Antibody edits at the surface of a DsrE family protein

The target is a DsrE family protein, and the binder is an antibody Fv made of a heavy and a light variable domain.

Target sequence: MSGTADSDVDSLGIVLETADPERAWNAFRLGITALEDGKDVSVFLLGEGVEAEEITDHDEFDVRARMEAFDEAGGQLLACGTCLEIRNSEGSDVCPVSTMSDLLDVVTTSDRVLTIG

Starting design: VH: DVQLQESGPSLVKPSQTLSLTCSVTGDSIEYDAWSWIRKFPGNRLEYMGYVNEDGLTYYNPSLKSRISITRDTSKNQYYLDLNSVTTEDTATYYCANYRGDYWGQGTLVTVSA VL: DIVLTQSPATLSVTPGNSVSLSCRASQSIQRRLHWYQQKSHESPRLLIKYAKILLSGIPSRFSGSGSGTDFTLSINSVETEDFGMYFCQQSFNEPHTFGGGTKLEIK

The site combines helical residues (D71, T82, E85, M100 to D102, L104, D105, T109), strand residues (D40, Q76, L78) and loops around G74 and P96 to T99. It is rich in acidic and polar side chains, with small hydrophobic patches between them. The heavy chain starts over T82 and the stretch from V97 to D105, while the light chain covers D40, the region around Q76, D105 and T109.

Numbering runs sequentially along each chain rather than following an antibody scheme, and residues without a chain label belong to the target. Each step edits the parent sequence, meaning the best design so far. All structures and outcomes here are computed predictions of the interface, not measurements.

1. Light-chain Q30R + E94M makes predicted affinity fall sharply. In the parent sequence, light-chain Q30 rests against D40 and hydrogen bonds to the backbone of V41 and G74, while light-chain E94 only grazes V97. The edited antibody cannot be placed reliably on the target, so there are no new contacts to interpret and neither edit can be singled out. Both are dropped.

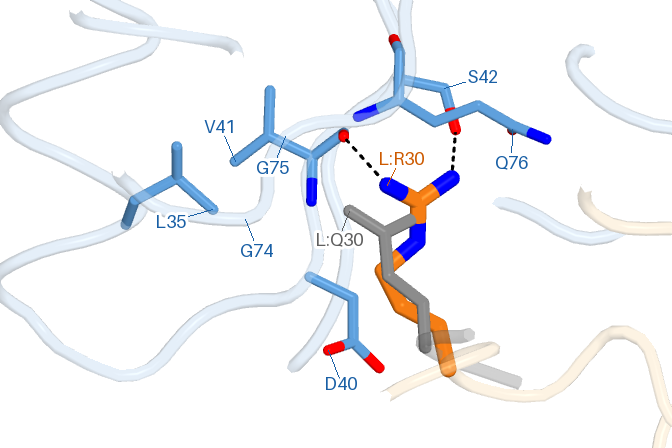
Light-chain Q30R near D40, V41 and G74, with the old side chain in gray, the new one in orange and target residues in blue. In every panel, a dashed line is a polar contact in that particular model; the text goes by what most predictions agree on, which may be fewer bonds.

2. With heavy-chain R99E, predicted affinity stays about level. This CDR-H3 arginine lies against S101 and L104 and forms a salt bridge with D105. Glutamate gives those up and hydrogen bonds to S101 instead. Since even a charge reversal is tolerated, the salt bridge seems dispensable, or else the new bond compensates. The parent sequence keeps arginine.

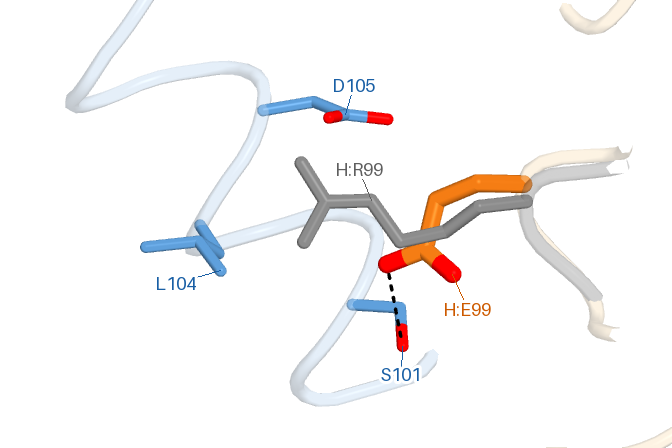
Heavy-chain R99E beside S101, L104 and D105.

3. Heavy-chain R99K leaves predicted affinity essentially unchanged. Lysine preserves the salt bridge to D105 but loses the packing against S101 and L104. Together with step 2, this suggests a permissive position where long polar side chains of either charge can find a partner. The edit is not kept.

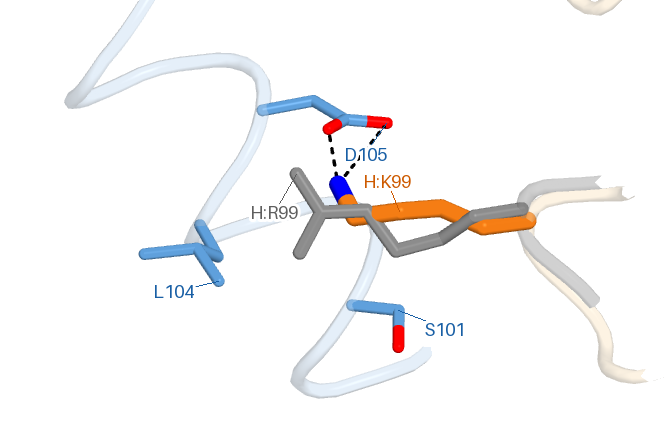
Heavy-chain R99K with S101, L104 and D105.

4. Predicted affinity rises with light-chain Q30K. The CDR-L1 glutamine's contact with D40 and its bonds to the target backbone give way to a salt bridge with D71 and packing against G74. Pairing a flexible, positive side chain with that carboxylate plausibly explains the gain. Arginine is positive too, but its loss in step 1 came alongside another edit, so the comparison is not clean. Lysine joins the parent sequence.

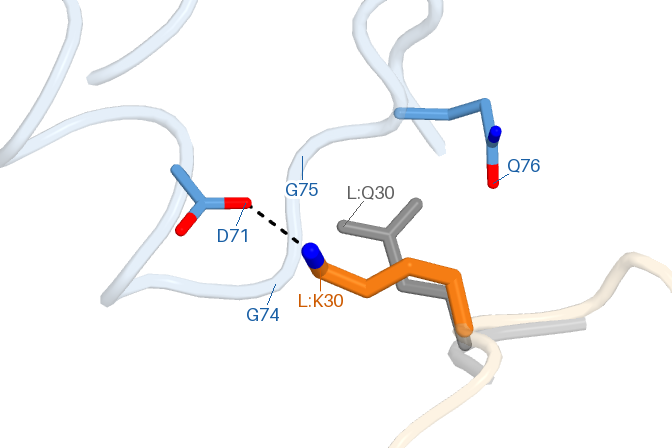
Light-chain Q30K near D71, G74, G75 and Q76, with the old binder superimposed on the new pose.

5. Light-chain K30T brings a steep fall in predicted affinity. Threonine is short and uncharged, so the D71 salt bridge disappears and only a faint contact with G74 remains. Elsewhere, light-chain R32 gains a hydrogen bond to Q76, and heavy-chain Y58 comes off V97. The result supports the idea that reach and charge matter here, and lysine stays.

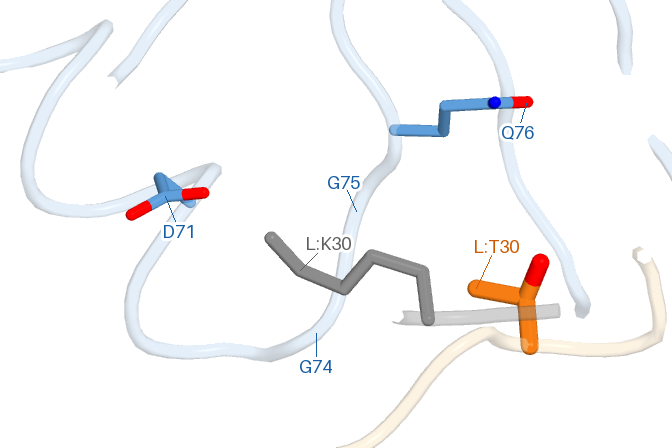
Light-chain K30T alongside D71, G74, G75 and Q76.

6. After heavy-chain D54T + light-chain Y50R, predicted affinity falls a long way. The threonine keeps the aspartate's packing and hydrogen bond with T82. The arginine, despite its charge, abandons the tyrosine's packing and hydrogen bond with D105 and bonds to S42.

CDR-L1 gains contacts with the D71 backbone and Q76, but CDR-H2 loosens: heavy-chain E53 loses its bond to the M100 backbone, heavy-chain L56 leaves T82, and heavy-chain Y58 leaves V97. Either edit could contribute to this spread of changes, and neither is retained.

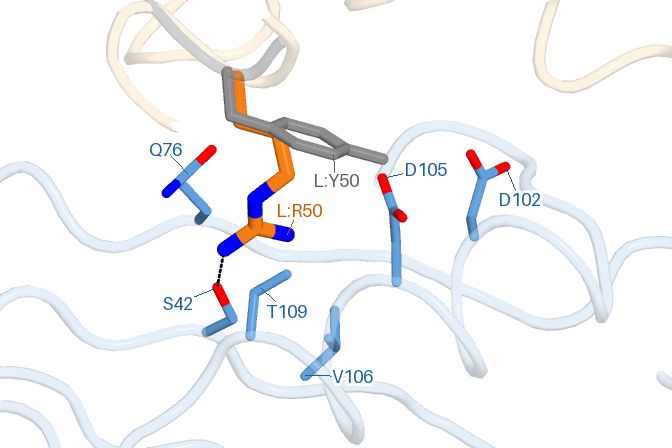
Light-chain Y50R among S42, Q76, D102, D105 and T109.

7. Predicted affinity falls with heavy-chain Y58S + Y98H. Serine no longer reaches V97. Heavy-chain Y98 had lain across T99, S101 and D102 and hydrogen bonded to D102, whereas histidine merely brushes them. Heavy-chain D32 also loses its bond to S101, although heavy-chain R99 gains packing against D105. Shrinking both tyrosines probably costs useful contact surface, but their shares cannot be separated. The parent sequence stands.

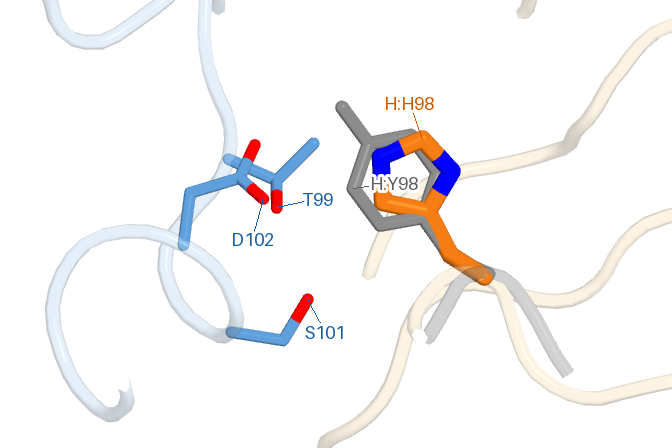
Heavy-chain Y98H next to T99, S101 and D102.

8. Heavy-chain D32G has little effect on predicted affinity. Removing this CDR-H1 side chain removes its hydrogen bond to S101, but heavy-chain E53 picks up bonds to that serine's side chain and backbone, which may compensate. Heavy-chain Y58 also loses V97, hinting that this contact is not essential. Glycine is not carried forward.

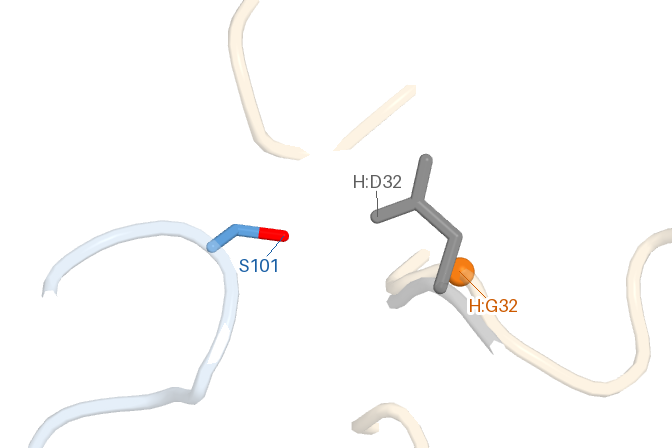
Heavy-chain D32G beside S101.

9. With light-chain I53F, predicted affinity holds steady. Both isoleucine and phenylalanine sit against T109, and the larger ring finds no additional partner. Extra hydrophobic bulk appears to be accommodated without being useful, so isoleucine remains.

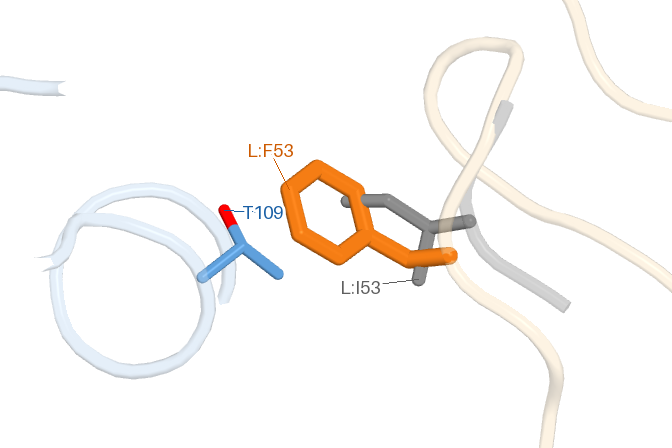
Light-chain I53F next to T109.

10. Light-chain R31K makes no appreciable difference to predicted affinity. Lysine reproduces arginine's packing and salt bridge with D40. The carboxylate seems equally well served by either positive group, and the parent sequence is unchanged.

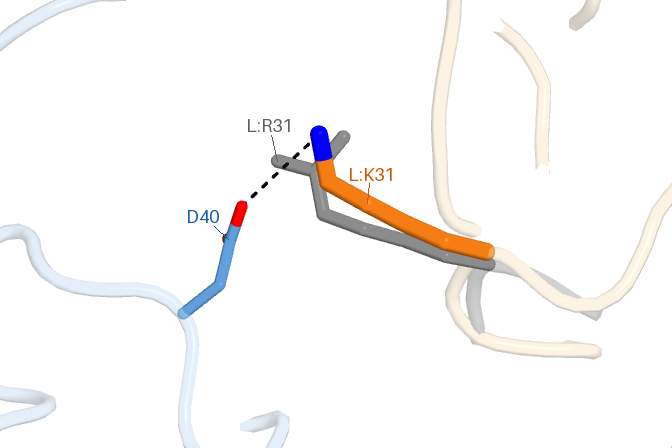
Light-chain R31K with D40.

11. Heavy-chain L56S + light-chain R32Y causes a large fall in predicted affinity. In the parent sequence, the leucine leans on T82 and E85, while the arginine lies along Q76 and L78 and forms a salt bridge with D102. No trustworthy bound arrangement emerges for the variant. Losing the leucine's nonpolar surface or the arginine's charge could each be responsible, and both edits are discarded.

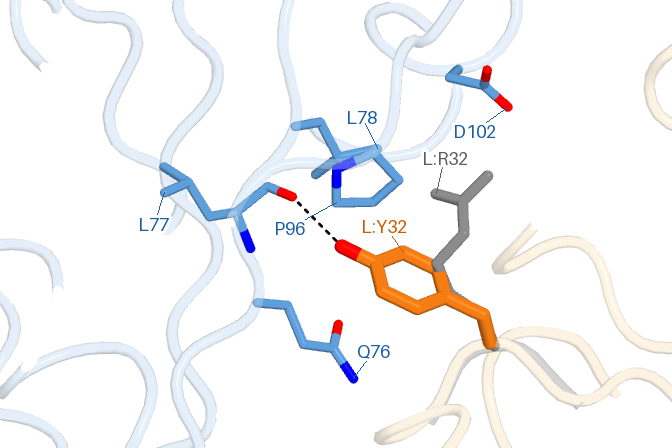
Light-chain R32Y near Q76, L78, P96 and D102.

12. Predicted affinity is about the same after heavy-chain A33N. Alanine hardly reaches S101, whereas asparagine hydrogen bonds to it and packs against T99. The contacts alone do not explain why this brings no gain, though a polar group must shed water to form such a bond, which can cancel the benefit. Alanine stays.

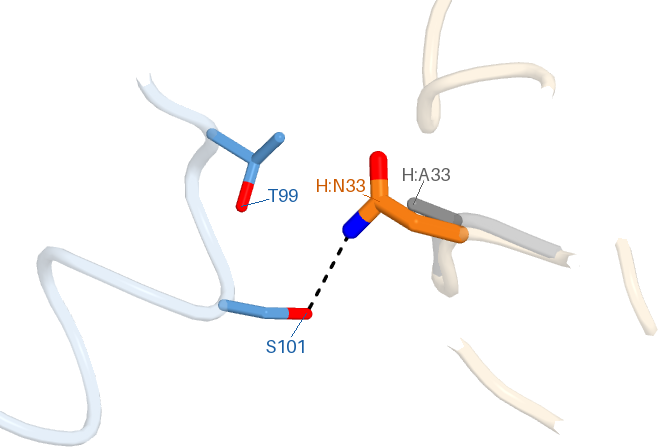
Heavy-chain A33N alongside T99 and S101.

13. With heavy-chain D32W + light-chain R31K, predicted affinity rises. Tryptophan trades the aspartate's hydrogen bond to S101 for packing against L104, while lysine maintains the packing and salt bridge at D40. The lysine edit was neutral by itself in step 10, so the likely source of the gain is the broad indole ring covering a hydrophobic side chain. Both edits enter the parent sequence.

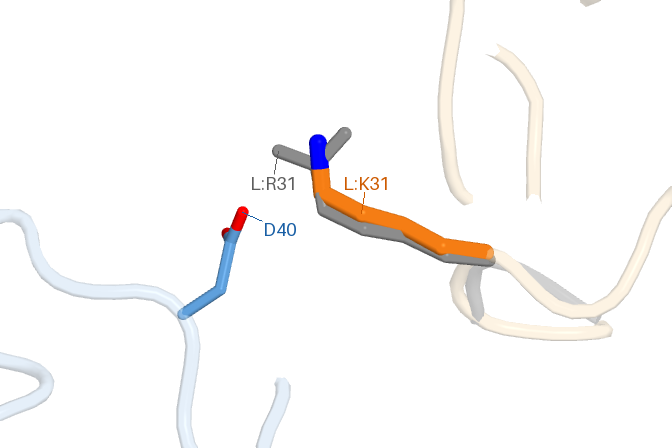
Light-chain R31K beside D40.

14. Predicted affinity falls steeply with heavy-chain W32L + light-chain R32W. The smaller leucine fails to hold the contact with L104. On the light chain, tryptophan still covers Q76 and L78 and adds a hydrogen bond to Q76, but it cannot replace the salt bridge to D102. Light-chain F92 also slips off Q76. As in step 11, a large loss accompanies removal of this arginine, but another edit again clouds the cause. Neither edit is kept.

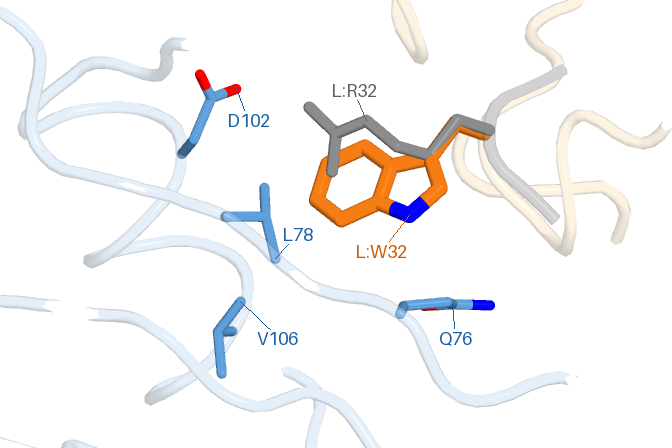
Light-chain R32W among Q76, L78, D102 and V106.

15. Light-chain Y50W produces a rise in predicted affinity. Like tyrosine, tryptophan packs against D105 and hydrogen bonds to it, but it also reaches Q76. Nearby, new hydrogen bonds join light-chain K30 to the D71 backbone, the backbone of light-chain K31 to Q76, and light-chain R32 to S98. Packing is lost between light-chain K30 and G74, and between light-chain F92 and Q76.

A wider ring that still donates a hydrogen bond seems to suit this spot, extending the interface while preserving the hold on D105 that arginine gave up in step 6. The parent sequence takes this edit.

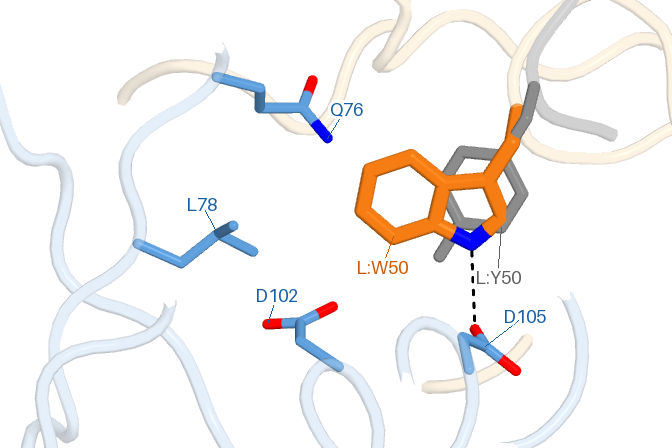
Light-chain Y50W with Q76, L78, D102 and D105.

16. After light-chain I53E, predicted affinity falls. Isoleucine's packing against T109 is lost, and glutamate finds no lasting partner. Light-chain K30 regains G74 but loses its bond to the D71 backbone, and light-chain R32 stops packing against Q76. Since phenylalanine was tolerated, this position probably favors nonpolar surface, and a negative charge may be unwelcome on so acidic a site. The edit is dropped.

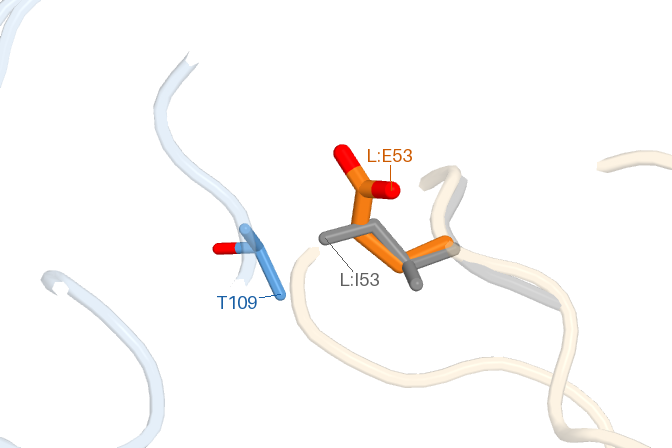
Light-chain I53E near T109.

17. Heavy-chain Y98F + light-chain I53L makes predicted affinity fall. Phenylalanine still covers T99, S101 and D102 but lacks the hydroxyl that bonded to D102. Leucine keeps the contact with T109, while light-chain K30 loses its bond to the D71 backbone. The missing hydroxyl is a plausible cause, although leucine's different branching may also matter. The parent sequence is retained.

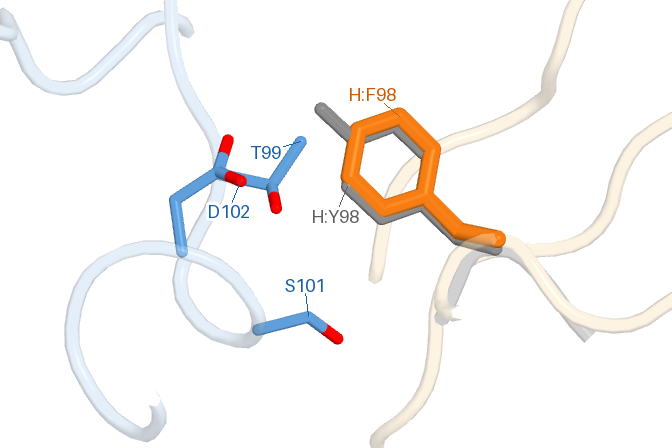
Heavy-chain Y98F beside T99, S101 and D102.

The best design is the one from step 15, carrying heavy-chain D32W and light-chain Q30K + R31K + Y50W. Its predicted affinity is far above that of the starting design, and its interface is modelled with confidence.

Final design: VH: DVQLQESGPSLVKPSQTLSLTCSVTGDSIEYWAWSWIRKFPGNRLEYMGYVNEDGLTYYNPSLKSRISITRDTSKNQYYLDLNSVTTEDTATYYCANYRGDYWGQGTLVTVSA VL: DIVLTQSPATLSVTPGNSVSLSCRASQSIKKRLHWYQQKSHESPRLLIKWAKILLSGIPSRFSGSGSGTDFTLSINSVETEDFGMYFCQQSFNEPHTFGGGTKLEIK

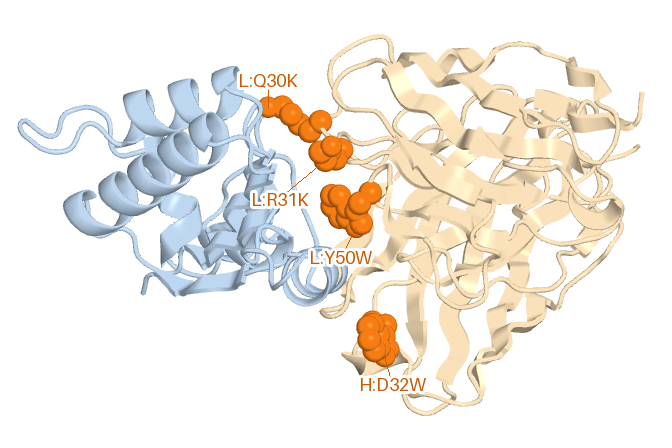
The whole final complex, with the target in pale blue, the binder in pale orange and side chains that differ from the start as orange spheres.

For this target, the predictions favor positive light-chain residues facing the acidic surface. The clearest case is light-chain K30 at D71. Light-chain position 31 pairs with D40 as either lysine or arginine, and light-chain R32 pairs with D102, though it was never edited alone. The final model also shows untested salt bridges from light-chain K49 to D105 and from light-chain K52 to D40.

They also favor large aromatic side chains around the helix running through D102 to D105: light-chain W50 spanning D105 and Q76, heavy-chain W32 over L104, and probably heavy-chain Y98 with its hydroxyl on D102. Light-chain position 53 does best with a hydrophobic residue against T109, and CDR-H2 holds the region around T82 with its original residues. Heavy-chain positions 33 and 99 tolerated the edits tried there.

The predictions argue against a short, neutral side chain at light-chain position 30 and an acidic one at light-chain position 53. With less certainty, because the evidence comes from paired edits, they also discourage replacing light-chain R32, removing the ring at light-chain position 50, or shrinking heavy-chain W32, L56 or Y98.